# An antibody against the strand face of ribosomal protein bL17

An arginine projects from a strand of bL17, a protein of the bacterial large ribosomal subunit, placing a positive charge beside a patch of isoleucine and methionine side chains. This surface is the target for a series of antibody Fv variants.

Target sequence: MSDLRKLGRRTDHRNAMLRNLVQSLLENGRIITSVTRAKEAQKLAEKMITLAKRGDLHARRQALAYIYNNDVVEKLFDEYGPQYKERNGGYTRVLKMGPRRGDATEMAILELV

Starting antibody: VH: QVQLQESGPGLVKPSETLSLTCTVSGFSMLYKALHWVRQAPGKGLEWLGVIAVLYGPEYNTPFTSRLTISVDTSKNQFSLKLSSVTAADTAVYYCARLTKTYFAHWGQGTLVTVSS VL: EIVLTQSPDFQSVTPKEKVTITCRASQSVDSYLHWYQQKPDQSPKLLIKHASTLASGIPSRFSGSGSGTDFTLTINSLEAEDAATYYCQQTRGIVTTFGQGTKLEIK

Predicted complex (target, then binder):
Amino acid sequence: MSDLRKLGRRTDHRNAMLRNLVQSLLENGRIITSVTRAKEAQKLAEKMITLAKRGDLHARRQALAYIYNNDVVEKLFDEYGPQYKERNGGYTRVLKMGPRRGDATEMAILELV
Amino acid sequence: QVQLQESGPGLVKPSETLSLTCTVSGFSMLYKALHWVRQAPGKGLEWLGVIAVLYGPEYNTPFTSRLTISVDTSKNQFSLKLSSVTAADTAVYYCARLTKTYFAHWGQGTLVTVSS
Amino acid sequence: EIVLTQSPDFQSVTPKEKVTITCRASQSVDSYLHWYQQKPDQSPKLLIKHASTLASGIPSRFSGSGSGTDFTLTINSLEAEDAATYYCQQTRGIVTTFGQGTKLEIK
């Protein structure tokens, strides 16, 4: 019982971190993080852009349920949806930067195209 | 709203170190990178280098021995130091940030003159 | 290092004419090539992103084309305000480079 709750808390913590990365990407256009986190956030960010291309009320509510900052959701639907309307996938890219000093974590840029 | 503002002395003596600061208005500096570009009078744009807070700096090859780019997250500041300057280092120095894959935001630039 | 070579270095042009500026990359940059306009005493201004996409607020007389190594900026029916220096830039990787510039003057 308690072990399942501990696992649930860690999953919520990780999901919160990924939501923050996706929000930061959509707000700023690019972020720098580990390769692993960049690839995970990429999948989620492209899903958000696909919702914005659809543009209906249901899609907007799905995005509001995921992205904390309503101004970022506005940007997603008003700017990125139209911007990527004619593009089928590939709205982001990951550029590998190599290991950082200290812990040698493999780092990457995640950015909107 | 992201803003970039270069600052530093406009005049530097030959053989000394040119030192510039770029102040960034932004909350998530941790995931950001900043580029430095310069332009000598009547010449083209020359990329100097980049620093990413989580990764560190990368320099254009001709500058690797003289250039240091650093960041102070507590002050939201990026710094450029170019050692052993000569008249060839006289230029307007820009800081710039990539939005997506291109430079949508540039500072106004600051002229640095290297003169004895 | 990816070297970008622009042509011509300088061109004097009559208003209303079509102007073409080229940029050649020493190796493929896919579509990660961008065009900037710079007027005297100003910071560079983005014109074209990703080879062919017009930046916000840029007049439709500007267009871009190309991919890989060969790229073109076109100004259709030149206006007097288009007198400036034009730069291409590649951002395929973390290290970016600029072309040497093309100065455009109005006769």
């Amino acid at each position: 019982m308690s072990d399942l709750r501990k696992l649930g808390r860690r999953t919520d913590h990780r999901n919160a971190m990924l939501r923050n990365l996706v929000q930061s990407l959509l707000e700023n256009g690019r972020i720098i993080t580990s390769v692993t986190r960049a690839k995970e956030a990429q999948k989620l960010a492209e899903k958000m852009i696909t919702l914005a291309k659809r543009g209906d009320l249901h899609a907007r509510r799905q995005a509001l349920a995921y992205i904390y900052n309503n101004d970022v959701v506005e940007k997603l639907f008003d700017e990125y949806g139209p911007q990527y309307k004619e593009r089928n996938g590939g709205y982001t890219r990951v550029l590998k930067m190599g290991p950082r000093r200290g812990d040698a974590t493999e780092m990457a840029i995640l950015e909107l195209v | 709203q992201v803003q970039l503002q270069e600052s530093g002395p406009g005049l530097v003596k030959p053989s000394e170190t040119l030192s510039l600061t770029c102040t960034v208005s932004g909350f998530s500096m941790l995931y950001k990178a900043l580029h430095w570009v310069r332009q000598a009078p009547g010449k083209g744009l020359e990329w100097l280098g980049v620093i990413a807070v989580l990764y560190g700096p990368e320099y254009n090859t001709p500058f690797t021995s003289r250039l240091t780019i650093s960041v102070d997250t507590s002050k939201n500041q990026f710094s450029l130091k170019l050692s052993s300057v000569t008249a060839a280092d006289t230029a307007v120095y820009y800081c710039a940030r990539l939005t997506k894959t291109y430079f949508a935001h540039w500072g106004q630039g600051t002229l640095v003159t290297v003169s004895s | 290092e990816i070297v970008l070579t622009q042509s011509p270095d300088f061109q004097s042009v009559t208003p209303k004419e079509k102007v073409t500026i080229t940029c050649r990359a020493s190796q493929s940059v896919d579509s990660y090539l961008h065009w900037y306009q710079q007027k005297p005493d100003q910071s560079p201004k983005l014109l074209i992103k990703h080879a062919s996409t017009l930046a916000s607020g840029i007049p439709s007389r500007f267009s871009g084309s190309g991919s890989g190594t060969d790229f073109t900026l076109t100004i259709n029916s030149l206006e007097a305000e288009d007198a400036a220096t034009y730069y291409c830039q590649q951002t395929r990787g973390i290290v970016t480079t600029f072309g040497q510039g093309t100065k455009l003057e109005i006769k």

Every structure here is modelled, and every effect on binding is a computed judgement of the interface, with nothing measured. Numbering runs sequentially along each chain, and antibody residues are marked heavy or light. Each variant is built on the best design so far, the working design, and compared with it.

The arginine is target R30, and at the start heavy L98 lies against it. Heavy Y31 pairs its backbone with that of target I32, while heavy Y55 and light I94 both meet target M97.

## CDR-H3 and the neighbouring light chain

What happens when heavy L98→V in CDR-H3 is paired with light K49→R in the framework?

The pair is expected to reduce affinity greatly. Heavy L98 rests on target R30, and light K49 only grazes target Q83. Valine shortens the hydrophobic reach, while arginine keeps the charge on a broader tip. The variant has no reliably predicted pose, so neither substitution can be singled out.

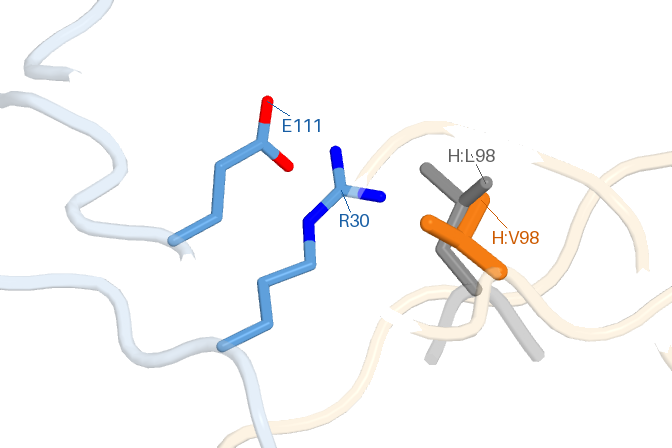
Heavy L98→V is shown near target R30 and E111, with the old side chain gray, the new one orange and target residues blue. Here and below, any dashes link polar atoms that lie close in one sampled model; the description keeps to bonds found in a majority of the models.

What does light S31→N do in CDR-L1?

It is expected to enhance affinity, and this variant becomes the working design. Neither serine nor asparagine holds a steady contact with the target, so any benefit is presumably indirect. Heavy Y31 now reaches target N20, heavy K100 forms a salt bridge with target E79, and light Y32 hydrogen-bonds to target E111. In exchange, hydrogen bonds are lost between heavy Y55 and the target M97 backbone, and between the light R92 backbone and target R93.

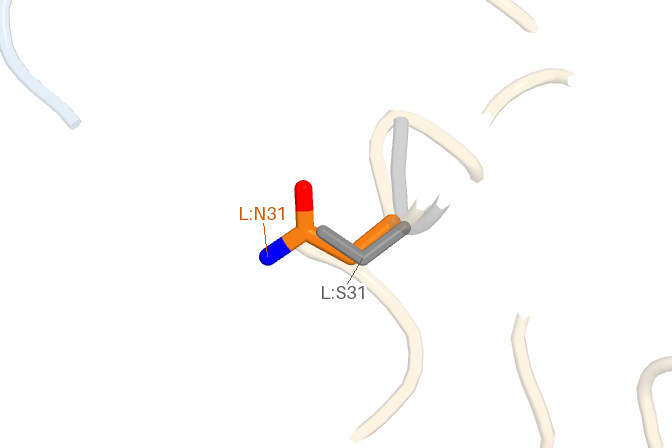
Light S31→N is shown with the old antibody laid onto the new pose and no target residue close enough to draw.

## Around target M97 and R30

How do heavy Y55→W in CDR-H2 and light I94→F in CDR-L3 fare together?

A large drop in affinity is predicted. In the working design, heavy Y55 lies across target M97, R100 and M107, and light I94 touches target I32 and M97. Both substitutions add aromatic bulk around the same methionine. Crowding is plausible, but the variant cannot be placed with enough confidence to check.

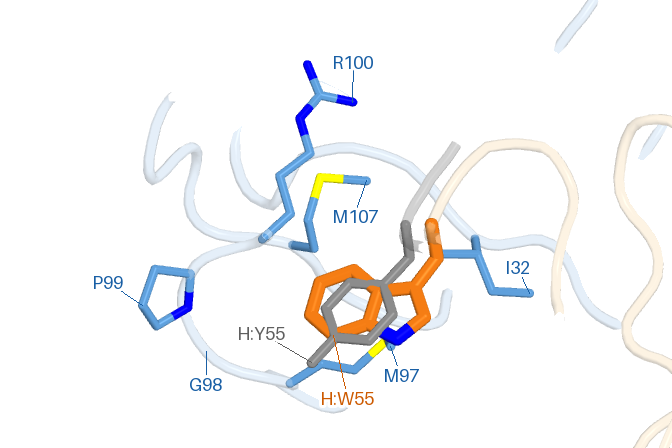
Heavy Y55→W is shown among target I32, M97, R100 and M107.

What comes of light T91→D in CDR-L3?

This substitution is expected to reduce affinity. The threonine's backbone hydrogen bond to target R30 gives way to a salt bridge, a natural pairing for aspartate. Heavy K100 gains contact with target G29 and a backbone hydrogen bond to target R30, but loses its salt bridge to target E79, and light Y32 lets go of target E111. Those losses may outweigh the new charge pair.

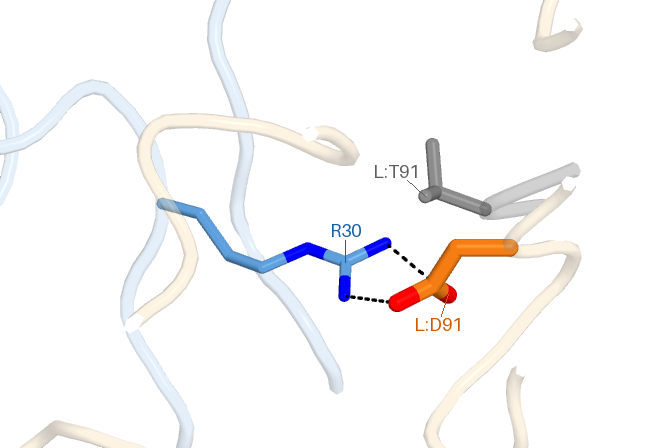
Light T91→D is shown beside target R30.

What if heavy P57→T in CDR-H2 accompanies light R92→P in CDR-L3?

Predicted affinity is essentially unchanged, and the working design stays. Heavy position 57 makes no lasting target contact with either side chain. Light R92 has a backbone hydrogen bond to target R30, which the proline merely brushes. Heavy K100 again trades target E79 for G29 and R30, while heavy Y55 loses its packing against target R100 and light Y32 against target E111. The changes may be minor or may offset one another.

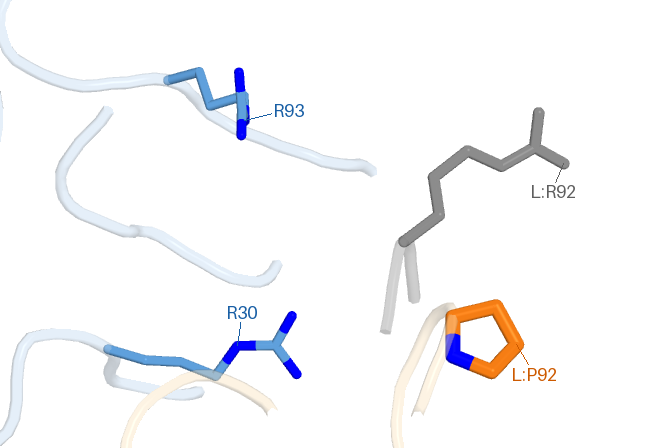
Light R92→P is shown with target R30 and R93.

## The heavy loops along target N28 to I32

Where do heavy Y31→V in CDR-H1 and heavy R97→N in CDR-H3 lead?

Together they are expected to reduce affinity sharply. Heavy Y31 sets its ring against target N20, L21 and I31 while its backbone bonds to that of target I32. Heavy R97 hydrogen-bonds to target N28. Both replacements are shorter and may fail to reach these partners, though no dependable pose emerges.

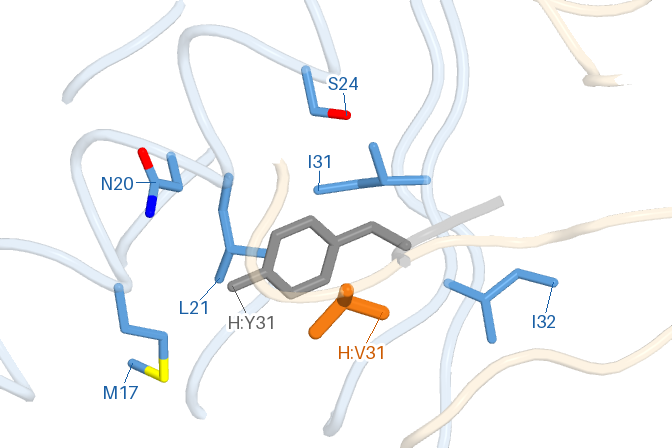
Heavy Y31→V is shown near target N20, L21, S24, I31 and I32.

What about heavy R97→L on its own?

The predicted loss of affinity is large, and the antibody's placement becomes uncertain. A leucine side chain cannot supply arginine's hydrogen bond to target N28. As the only substitution, it shows that this position matters to the prediction, perhaps through that bond or through arginine's support of the loop's shape.

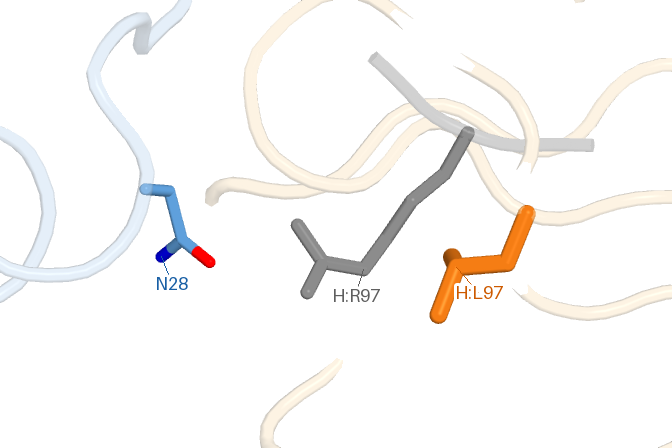
Heavy R97→L is shown next to target N28.

How does the interface respond to heavy A52→Y in CDR-H2 with heavy K100→W in CDR-H3?

Affinity is expected to fall steeply. The tyrosine still touches target I32, as alanine does. The tryptophan keeps the backbone pairing with target N28, but exchanges lysine's polar links to target E79 and Q83 for packing against target G29 and Y80. The pose shifts, and heavy Y31 loses target N20, I31 and its backbone bond to I32. Added bulk seems to find local contacts at the price of dislodging another loop.

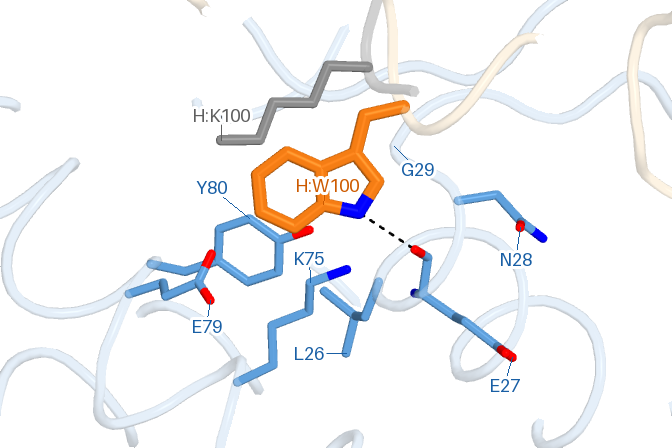
Heavy K100→W is shown with target N28, G29, E79 and Y80.

What follows from heavy L98→W together with light T91→K?

This variant is expected to reduce affinity severely. Beforehand, heavy L98 skims target N28 and R30, and the light T91 backbone bonds to that same arginine. No trustworthy pose remains afterwards. A large ring might not fit here, and lysine could be repelled by target R30, but the effects cannot be separated.

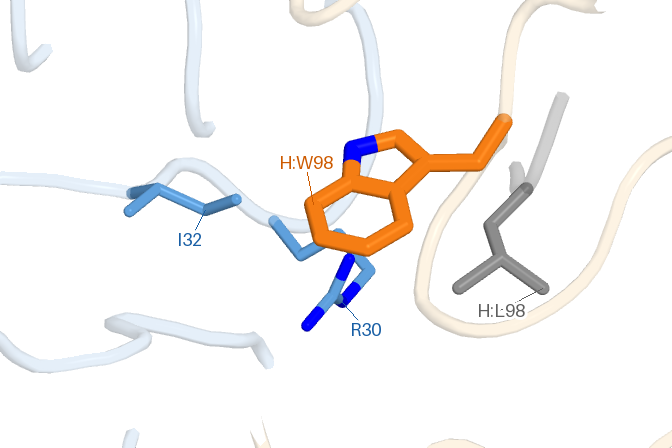
Heavy L98→W is shown near target R30 and I32.

## CDR-H2 and CDR-H3 across the site

What is the effect of heavy Y55→W combined with heavy L98→N?

Much weaker binding is predicted. Tryptophan replaces the ring lying on target M97, R100 and M107, while asparagine puts a polar amide where leucine lightly meets target N28 and R30. The new contacts are too uncertain to read. Both variants with this tryptophan fare badly, yet each carries another substitution that could be responsible.

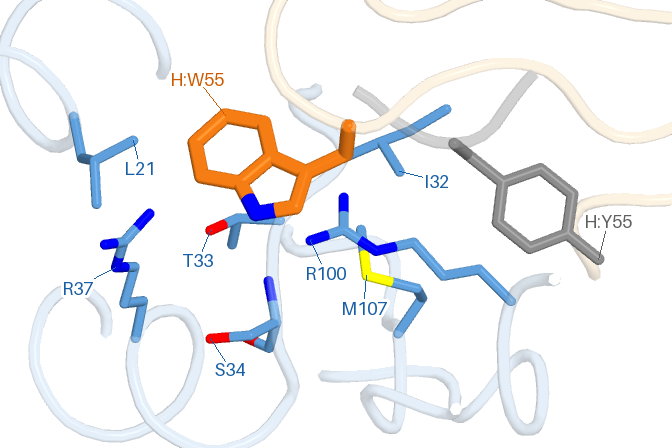
Heavy Y55→W is shown with target I32, S34, R37, R100 and M107.

How does heavy Y55→H work out alongside heavy K100→Y?

The combination is expected to reduce affinity by a wide margin. Histidine offers a smaller ring to the surface around target M97. Tyrosine removes the charge that heavy K100 pairs with target E79, and may disturb its bonds to target N28 and Q83. Without a credible pose, these remain possibilities.

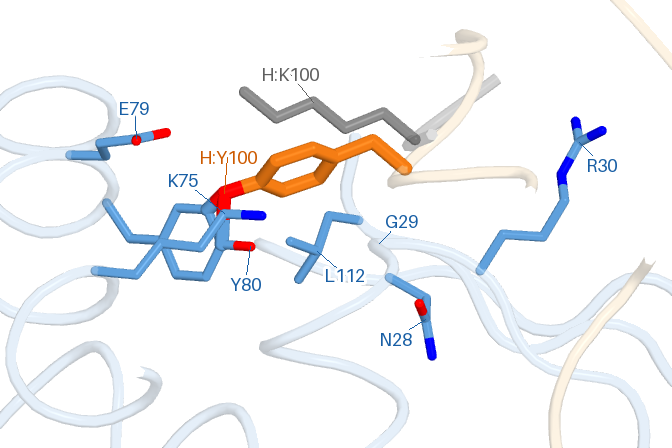
Heavy K100→Y is shown among target N28, G29, E79, Y80 and L112.

What do heavy L54→P and heavy L98→D bring?

They bring a major decline in predicted affinity, and the complex has no settled arrangement. Heavy L54 uses its backbone to hydrogen-bond to target R100, and proline could distort that stretch of CDR-H2. Aspartate at heavy 98 might seem a match for nearby target R30, but a charge is costly to bury unless it meets its partner well.

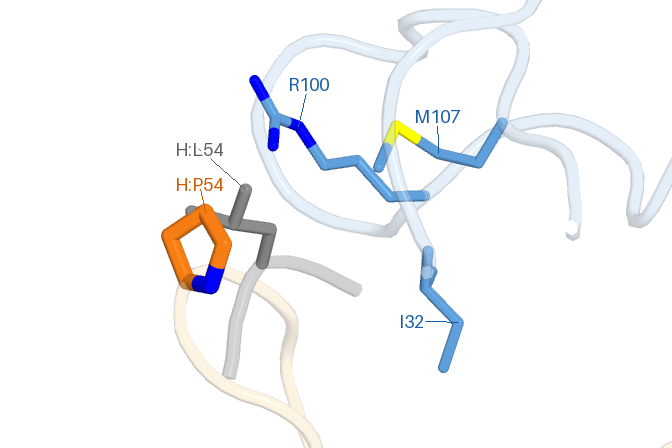
Heavy L54→P is shown near target I32, R100 and M107, with the variant laid onto the earlier design's pose.

## The light loops near target R30 and R93

What happens when light T91→D comes with light I94→L?

The pair is expected to enhance affinity, and both substitutions enter the working design. Light D91 forms its salt bridge with target R30. Light L94 keeps isoleucine's contacts with target I32 and M97 and adds target R30 and I109. Heavy Y55 regains its bond to the target M97 backbone, and heavy K100 settles against target G29 and L112 while giving up E79. Heavy Y31 also leaves target N20, and light Y32 loses a hydrogen bond to target R93.

Because the aspartate alone is unfavorable on the same background, the leucine makes the difference, perhaps because branching farther from the backbone fits this patch better. Whether it would help without the aspartate is untested.

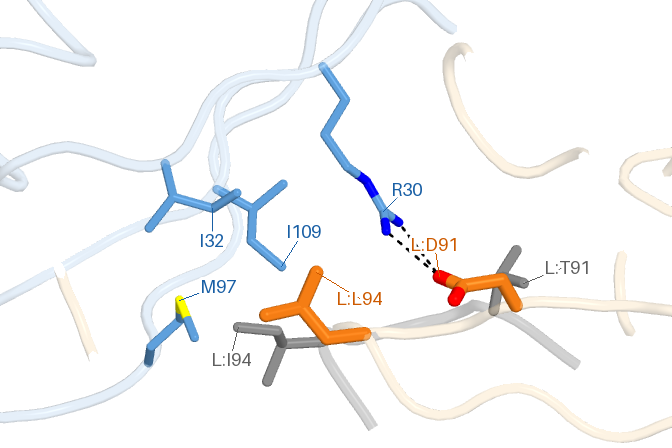
Light I94→L and light T91→D are shown with target R30, I32, M97 and I109.

What does light Y32→R change in CDR-L1?

Lower affinity is expected. The tyrosine lies against target R93 and V113. Arginine still touches target R93 and gains a salt bridge to target E111, but brings positive charge close to target R30 and R93. Although heavy K100 and light G93 gain backbone bonds to target R30, light L94 slips off target I32. Repulsion and lost packing probably cost more than the new bonds return.

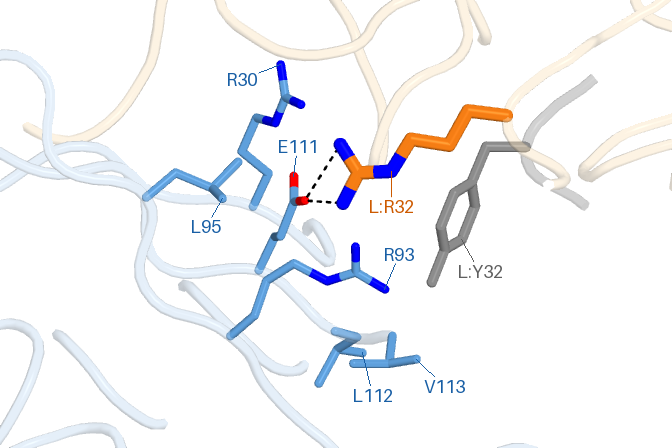
Light Y32→R is shown among target R30, R93, E111 and V113.

## The heavy loops near target I32, M97 and L112

How does heavy A52→F fare by itself?

It is expected to reduce affinity drastically, and no reliable pose is found. Alanine's methyl group sits directly against target I32, so there is probably little room for a ring. That reading also fits the shifted pose of the earlier variant with tyrosine here.

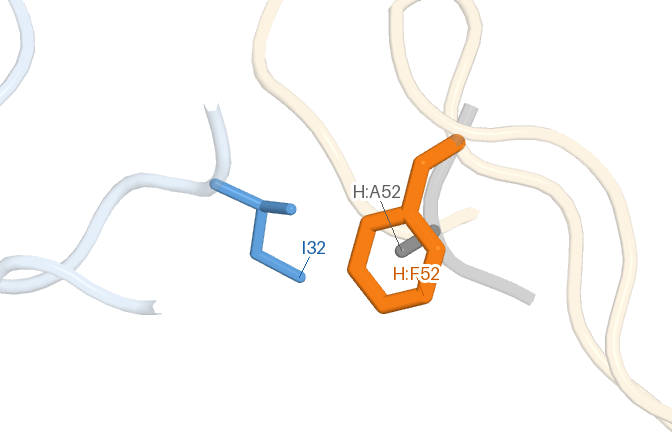
Heavy A52→F is shown beside target I32.

What results from heavy Y55→K with heavy K100→H?

These substitutions are expected to enhance affinity, and both are carried forward. Heavy K55 lacks tyrosine's hydrogen bond to the target M97 backbone but still lies along target M97, R100 and M107, presumably using its flexible hydrocarbon stem. Heavy H100 retains the backbone pairing with target N28 and the packing against target G29 and L112, and adds a hydrogen bond to the target L112 backbone. A compact polar ring may suit that spot, though neither substitution is tested alone.

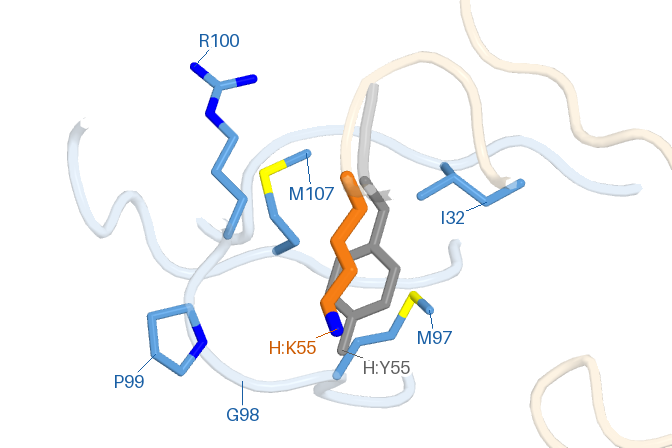
Heavy Y55→K is shown with target I32, M97, R100 and M107.

## The whole interface

This last variant is the best overall, with predicted affinity far above that of the start. It carries light S31→N, T91→D and I94→L, together with heavy Y55→K and K100→H.

Final antibody: VH: QVQLQESGPGLVKPSETLSLTCTVSGFSMLYKALHWVRQAPGKGLEWLGVIAVLKGPEYNTPFTSRLTISVDTSKNQFSLKLSSVTAADTAVYYCARLTHTYFAHWGQGTLVTVSS VL: EIVLTQSPDFQSVTPKEKVTITCRASQSVDNYLHWYQQKPDQSPKLLIKHASTLASGIPSRFSGSGSGTDFTLTINSLEAEDAATYYCQQDRGLVTTFGQGTKLEIK

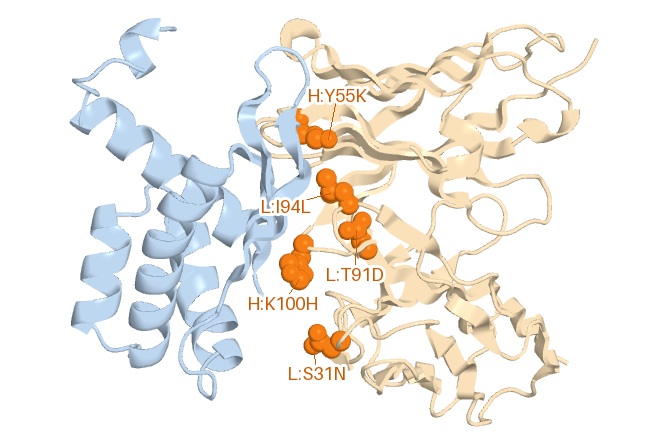
The final complex is shown with the target pale blue, the antibody pale orange and the side chains that differ from the start as orange spheres.

The predictions favor a binder that bonds to the target's backbone and fits its hydrophobic patch closely. In the confidently modelled final interface, aromatic heavy Y31 covers target L21 and I31 and pairs with the backbone of target I32. Heavy H100 bonds to the backbones of target N28 and L112, heavy R97 and K32 bring long polar side chains to target N28, and the heavy L54 backbone holds target R100. Heavy 52 does best small, and heavy 55 accepts lysine or tyrosine across target M97 and M107. On the light chain, the favored residues are asparagine at 31, tyrosine at 32 beside target R93, and leucine at 94 on the hydrophobic patch. Aspartate at light 91, facing target R30, comes out ahead only in that leucine's company.

The predictions argue against a ring at heavy 52, leucine in place of heavy R97, and positive charge at light 32 beside the target's arginines. With less certainty, since these substitutions come only in pairs, they also discourage replacing heavy Y31, L54 or L98, placing tryptophan at heavy 55, and putting large aromatics at heavy 100 or light 94.